# Editing a nanobody against a YCII-related domain-containing protein

The target is a YCII-related domain-containing protein from the Terrabacteria group.

Target sequence: MNQWLYRFTPGPRPELARGEGWTEADELVAAAHGEYLREAAEDGTVIMAGRSQDGVGPAMVVFAAADEADARAFMEGDPFVSSGLFGAELHPYRVAFWSNPAE

Starting nanobody, numbered sequentially: QVQLQESGGGLVQPGGSLRLSCAASGRISRIVYGSWFRQAPGKEREFVATASFTDGSTFYADSVQGRFTVSRDNAKNTVYLQMNSLKPEDTAVYYCAIDDEDNYSLFAYYWGQGTQVTVSS

In silico complex, binder last:
């Protein structure tokens, strides 16, 4: 199956990426976003998702989808994206190396 | 559910030192990173330092490199910030942030209430 990457980009409140200004409603969206990615990782759709720990590096998701339409639907289904809290950029991707030697 | 208690802030003269502590309690599975941020009045909150609870590796903002040391104690669920050679521009509220392995949100941390550090002559 083809592999894709999306990375988060600033939304209309860019201070959120710096940990500032999160409302209770925003935190509910964050919880839903976390569940979205957790469930997708458990079913094998998400290969990895993560963020930098220095406040400046990227937050991104590497995942499997059959084609661009399915990849875009998955990205748009992320509550951070669907709510408009953040934008995201989709790229076709290749996982060239992986440390899990299951095969 | 998760409480973070920061301590060690205060008033200090330029060139002085302070040691901040942040103890995490409540329903924590395993801390993976402990971090410090700071916010001066009228400014955006900014990253200061982070420590991995996995291997103790550290990373610092350029503005504090060489003056501040972040560390952790896994047994106490505590992250520390040793602040040396303090300058007036270090004056801020310092916030602890904890990222545990059950936090699946890409932009959320557990946050402390903040502790004031004031550097003035």
């Amino acid at each position: 199956m083809n592999q894709w990457l999306y990375r988060f980009t600033p939304g209309p409140r860019p201070e959120l990426a710096r940990g500032e200004g999160w409302t209770e409603a925003d935190e509910l969206v964050a919880a839903a976003h976390g569940e979205y990615l957790r469930e997708a990782a458990e079913d094998g759709t998400v290969i990895m998702a993560g963020r930098s720990q220095d406040g400046v590096g990227p937050a991104m998701v590497v995942f499997a989808a059959a084609d661009e339409a399915d990849a875009r639907a998955f990205m748009e289904g992320d509550p951070f994206v669907s709510s408009g809290l953040f934008g995201a950029e989709l790229h076709p991707y290749r996982v060239a190396f992986w440390s899990n030697p299951a095969e | 559910q998760v409480q973070l208690q920061e301590s060690g802030g205060g008033l200090v003269q330029p060139g002085g030192s302070l040691r901040l502590s942040c103890a995490a309690s409540g329903r924590i599975s395993r801390i993976v990173y402990g971090s410090w941020f700071r916010q001066a009045p009228g400014k955006e909150r900014e990253f200061v330092a982070t420590a991995s609870f996995t291997d103790g590796s550290t990373f610092y903002a350029d503005s504090v490199q060489g003056r501040f040391t972040v560390s952790r104690d896994n047994a106490k669920n505590t992250v520390y910030l040793q602040m040396n050679s303090l300058k007036p521009e270090d004056t801020a509220v310092y916030y602890c942030a904890i990222d545990d392995e059950d936090n699946y949100s890409l932009f959320a941390y557990y946050w402390g209430q903040g502790t004031q550090v004031t550097v003035s002559s």

All structures and binding changes described here are computed predictions, not measurements.

## CDR3 and the target's aromatic cluster

What does F107P do? The binder's Phe107, in CDR3, rests against target Phe8, Ala17, Ala59, Phe80 and Phe86.

Result: The candidate is predicted to bind worse and cannot be placed reliably. Proline probably fills this hydrophobic site poorly and constrains the loop.

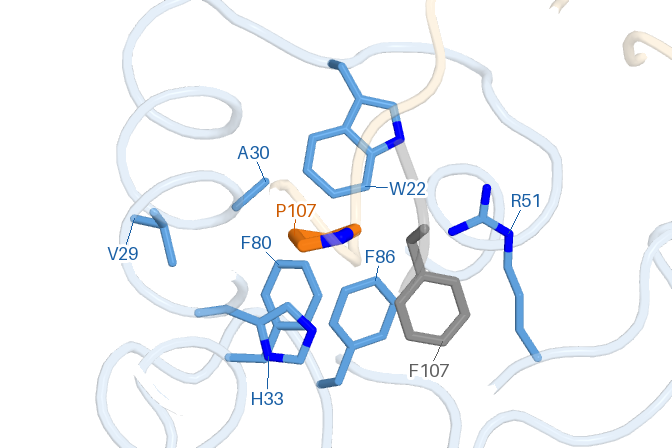
F107P laid onto the earlier pose near target Trp22, Phe80 and Phe86, with the old side chain gray, the new one orange and target residues blue. Only one of the repeated predictions is pictured each time, with dashes for its possible hydrogen bonds; the discussion ignores those that don't recur across predictions.

What follows from D99S/S105M, both in CDR3? Asp99 forms a salt bridge with target Arg51 and a hydrogen bond to Gln53, while Ser105 makes a backbone hydrogen bond to Arg51.

Result: The modelled interface deteriorates, leaving the pose uncertain. Losing the charge pair may matter, but the edits cannot be separated.

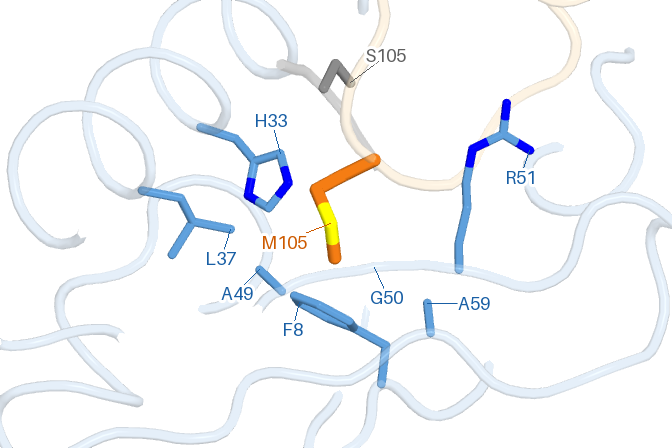
S105M with target His33, Leu37 and Arg51.

How does F107M/Y109F fare? Phe107 sits in the target's aromatic cluster, and CDR3's Tyr109 only grazes target Arg51, Ser52 and Gln53.

Result: This is a better predicted binder, and both edits carry forward. Met107 retains target Phe8, Phe80 and Phe86, while Phe109 settles against Arg51 and Gln53. Binder Ala108 now reaches target Trp22, and framework Arg45 hydrogen-bonds to the backbone of target Arg18. Either edit could contribute.

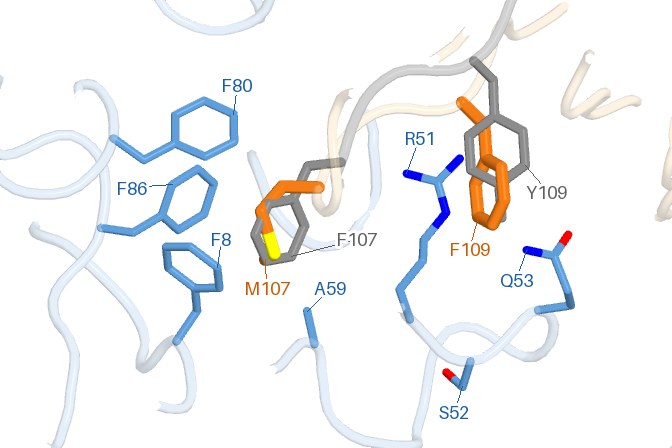
F107M/Y109F with target Phe8, Arg51, Gln53, Phe80 and Phe86.

## Around target Arg51 and Gln53

What happens with Y33R/F109W? The binder's Tyr33, in CDR1, touches target Gln53, and Phe109 touches both Gln53 and Arg51.

Result: The pair is predicted to weaken binding. Both replacements keep those contacts and binder Ser105 reaches target Ala30, but Asp99 loses its hydrogen bond to Gln53. Larger side chains may disturb this corner.

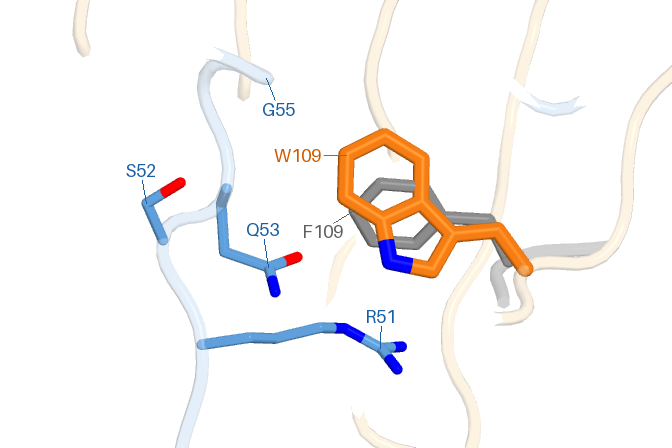
F109W with target Arg51, Ser52, Gln53 and Gly55.

What about Y33E/F109M, at the same two positions beside target Gln53?

Result: The candidate is a poorer predicted binder, with no dependable pose. Removing both rings may cost useful packing, though neither edit is isolated.

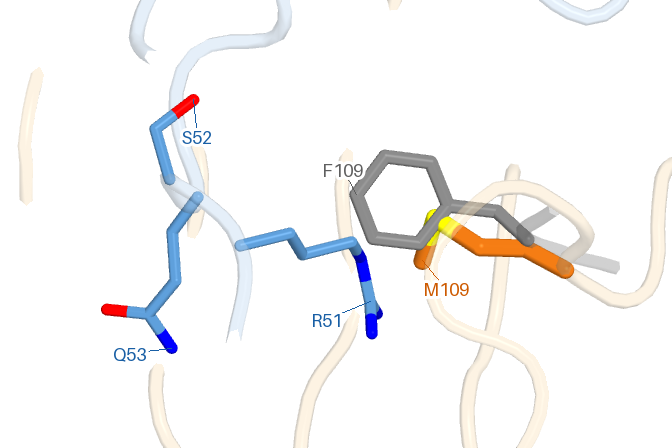
F109M with target Arg51, Ser52 and Gln53.

What does A108R change? CDR3's Ala108 touches target Trp22 and makes a backbone hydrogen bond to Arg51.

Result: The edit is expected to enhance affinity and is kept. Arg108 preserves both interactions and adds a salt bridge to target Glu27, while Ser105 comes against target Ala30 and Phe80. Arginine plausibly suits the site because its stem can lie along tryptophan while its charged tip meets glutamate.

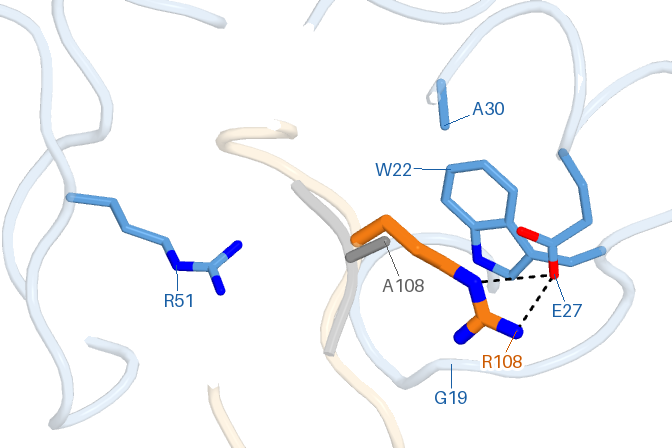
A108R with target Gly19, Trp22, Glu27 and Arg51.

## CDR2 beside target Asp54

How does F59Y compare? The binder's Phe59, in CDR2, now only brushes target Asp54.

Result: Predicted binding is essentially unchanged, and the edit is not adopted. Tyrosine is equally peripheral, so its hydroxyl seems to add little.

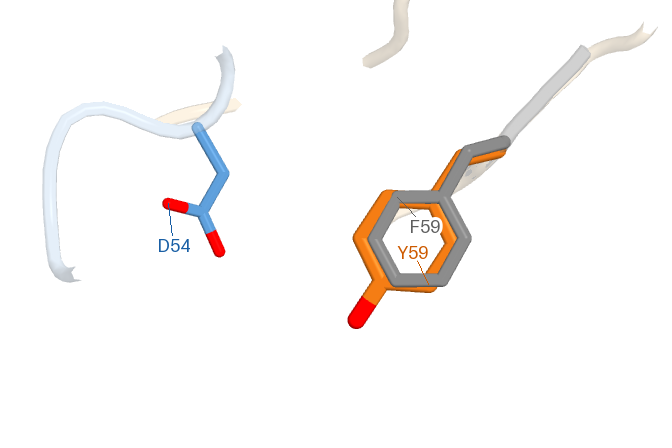
F59Y with target Asp54.

## CDR3 along the target's helices

What is the effect of S105G? Binder Ser105 contacts target Ala30 and Phe80, besides its backbone hydrogen bond to Arg51.

Result: The modelled interface deteriorates sharply, and no reliable pose emerges. Glycine removes the side chain and may leave the loop too flexible.

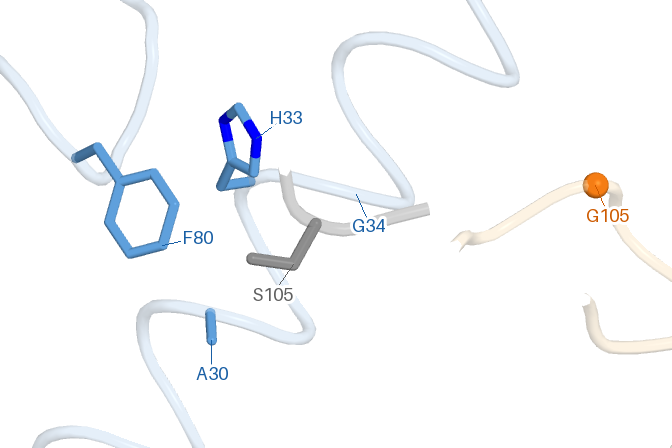
S105G laid onto the earlier pose near target Ala30, His33, Gly34 and Phe80.

And S105Y, which puts a ring where serine meets target Ala30 and Phe80?

Result: This candidate is predicted to bind much worse. Tyr105 keeps the backbone bond and touches target Ala30 and Ala31, but loses Phe80. The ring is probably too large for serine's niche.

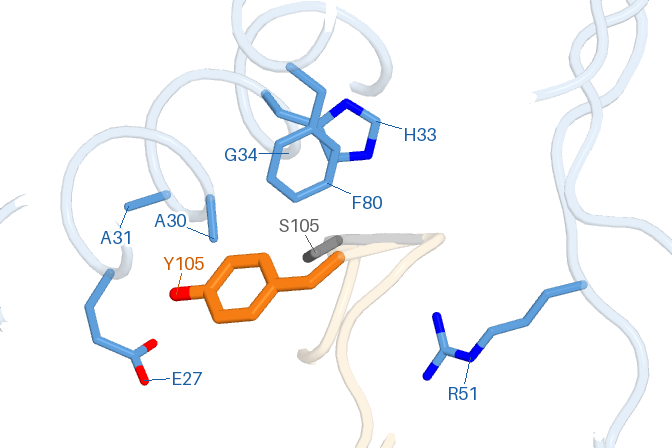
S105Y with target Ala30, Ala31, Arg51 and Phe80.

What does M107A do? Binder Met107 nestles among target Phe8, Phe80 and Phe86.

Result: It is expected to reduce affinity greatly. Ala107 touches target Trp22, Phe80 and Phe86 but misses Phe8. Ser105 also loses target Phe80, and Arg45 its hydrogen bond to target Arg18. A methyl group likely leaves the site underfilled.

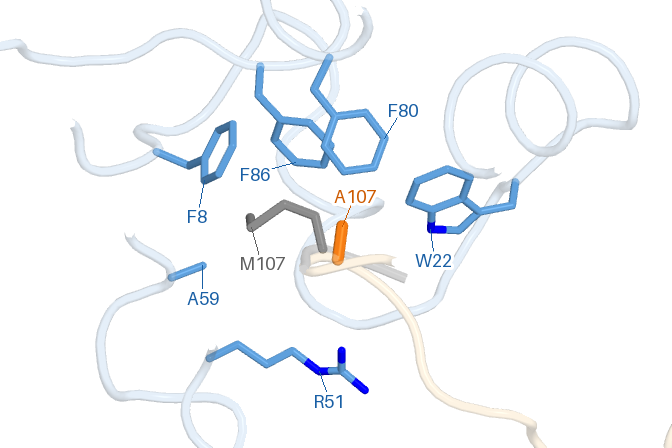
M107A with target Phe8, Trp22, Phe80 and Phe86.

How does Y104E/R108G turn out? CDR3's Tyr104 lies against target Gly34 and Arg38, while Arg108 contacts target Trp22 and pairs with Glu27.

Result: Predicted binding stays about level, so the best design so far stands. Glu104 gains a salt bridge to target Arg38. Gly108 retains only the backbone bond to Arg51, and Ser105 loses target Ala30 and Phe80. The gain and losses may cancel.

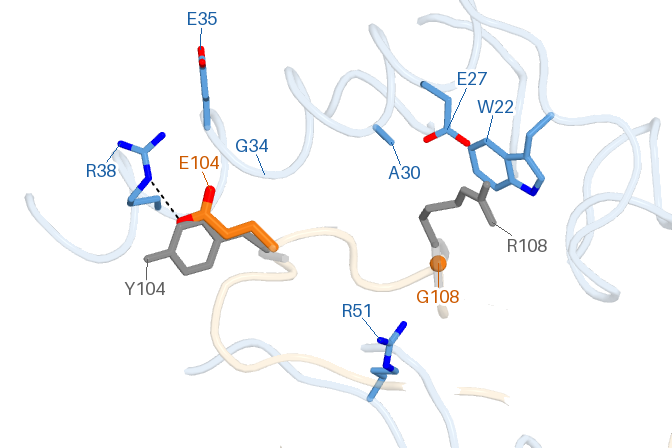
Y104E/R108G with target Trp22, Glu27, Gly34 and Arg38.

What comes of S105F, again replacing the serine beside target Ala30 and Phe80?

Result: It is a far poorer predicted binder. Phe105 keeps Ala30 and the backbone bond to target Arg51 but loses Phe80. The resemblance to tyrosine suggests that the bulky ring, rather than the hydroxyl, is the difficulty.

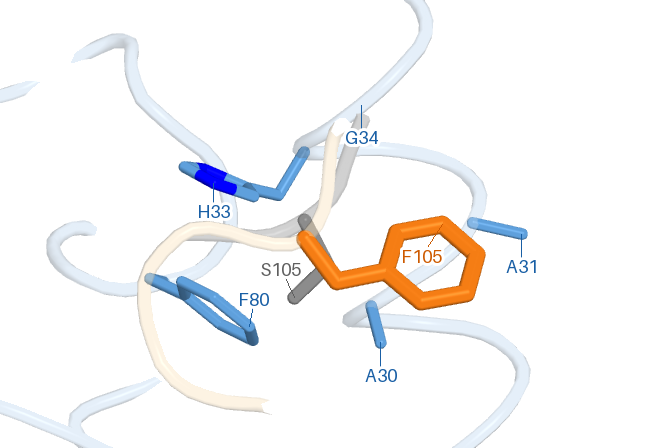
S105F with target Ala30, Ala31, His33 and Phe80.

What about N103H/Y104F? CDR3's Asn103 makes only glancing contact with target Arg51, and Tyr104 rests on target Gly34 and Arg38.

Result: The modelled interface deteriorates. His103 finds no steady partner, and Phe104 shifts to target Arg51. Ser105 loses target Ala30, and binder Leu106 loses a backbone hydrogen bond to Arg51, suggesting that the pair displaces the loop.

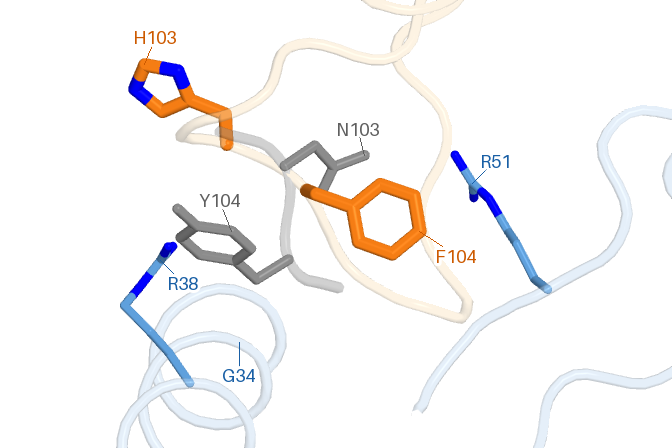
N103H/Y104F with target Gly34, Arg38 and Arg51.

## CDR1 and CDR3 across the interface

How does Y33L/N103T fare? Binder Tyr33 touches target Gln53, and Asn103 skims target Arg51.

Result: The candidate is predicted to bind worse. Leu33 keeps Gln53, but Thr103 has no stable contact. Asp99 loses its hydrogen bond to Gln53, and Arg45 loses its hydrogen bond to target Arg18 and its salt bridge to Glu20. The nanobody may be seated differently.

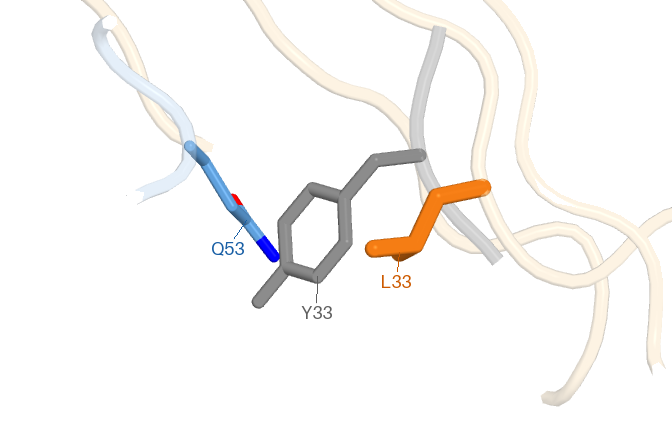
Y33L with target Gln53.

What happens with Y33L/M107I? Binder Tyr33 meets target Gln53, while Met107 contacts target Phe8, Phe80 and Phe86.

Result: Together they are predicted to weaken binding markedly. Both replacements keep their partners, yet hydrogen bonds from Asp99 to target Gln53 and from Leu106 to target Arg51 disappear, as does Ser105's contact with target Ala30. Isoleucine's branching may strain the loop, but Leu33 could share responsibility.

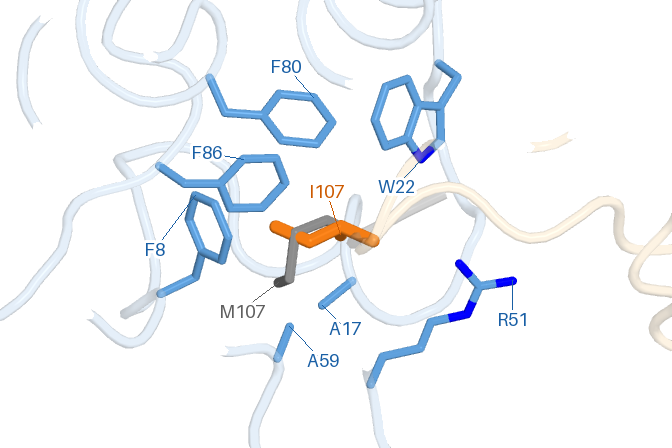
M107I with target Phe8, Arg51, Phe80 and Phe86.

What does M107F do, restoring the original ring where methionine touches target Phe8, Phe80 and Phe86?

Result: The edit is expected to reduce affinity, even though Phe107 additionally reaches target Ala17, Trp22 and Ala59. Ser105 loses target Phe80. In the framework, Glu44 gains a salt bridge to target Arg18, while Arg45 loses its polar bonds to Arg18 and Glu20. Flexible methionine may fill the site with less disturbance to its neighbours.

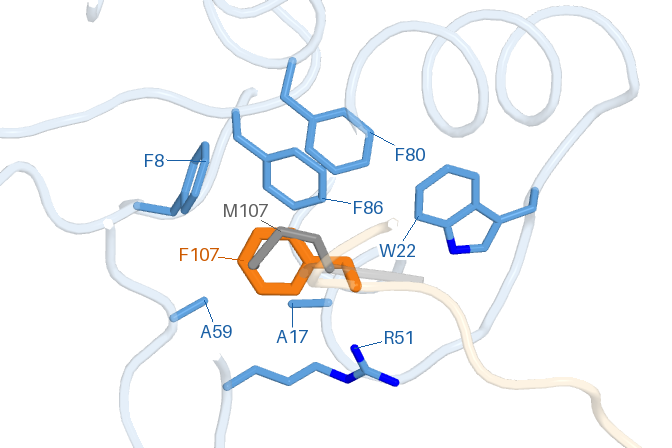
M107F with target Phe8, Ala17, Trp22, Ala59, Phe80 and Phe86.

What is the effect of S105N? Binder Ser105 touches target Ala30 and Phe80 and makes a backbone hydrogen bond to Arg51.

Result: The modelled interface improves, and the edit is kept. Asn105 retains Phe80 and the backbone bond, though not Ala30. Asp99 comes against target Gln53 and Arg108 against target Gly19, while Tyr104 loses target Arg38 and Leu106 loses target Ala49. A compact polar side chain may suit the loop, but these contacts do not clearly explain the gain.

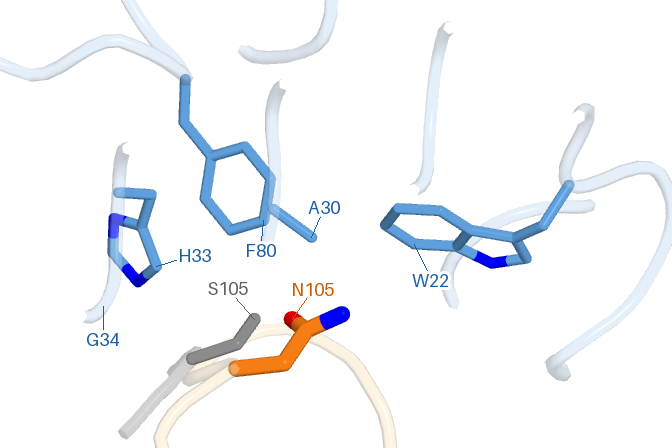
S105N with target Trp22, Ala30, His33 and Phe80.

## What this target wants from a binder

The best design overall carries S105N/M107/R108/F109 chemistry through the edits S105N/F107M/A108R/Y109F. It is predicted to bind far better than the starting nanobody, with moderate confidence in the modelled interface.

Final sequence: QVQLQESGGGLVQPGGSLRLSCAASGRISRIVYGSWFRQAPGKEREFVATASFTDGSTFYADSVQGRFTVSRDNAKNTVYLQMNSLKPEDTAVYYCAIDDEDNYNLMRFYWGQGTQVTVSS

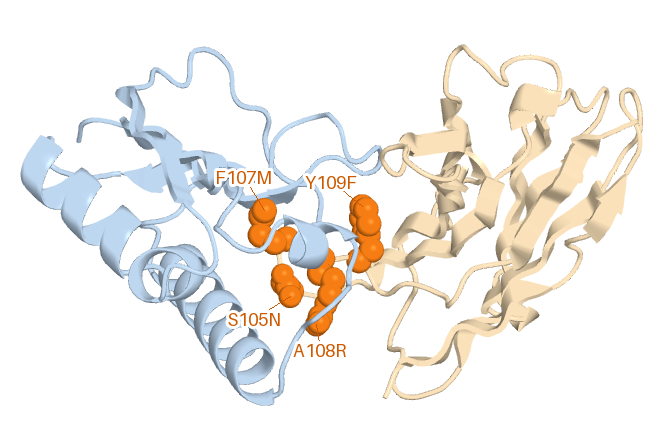
The final complex, with the target pale blue, the binder pale orange and side chains that differ from the start as orange spheres.

The predictions favor an interface carried by CDR3. Binder Leu106, never edited, lies against target Phe8, His33, Leu37 and Gly50. Position 107 does best with a long, flexible hydrophobic side chain, methionine, among target Phe8, Phe80 and Phe86. Position 105 favors compact, polar asparagine, and position 108 favors arginine spanning target Trp22 and Glu27.

Target Arg51 anchors the loop through backbone hydrogen bonds with binder residues 105, 106 and 108 and a salt bridge with Asp99. Binder Tyr33 and Phe109 flank target Gln53 and are reasonable to retain, although their replacements appear only in paired edits. The framework adds contacts with target Arg18, Glu20 and Asp54.

The predictions disfavor glycine or aromatic rings at binder position 105, and proline, alanine or phenylalanine at 107. They also caution against judging a side chain by its own contacts alone, since it can touch more of the target while its neighbours lose their hold.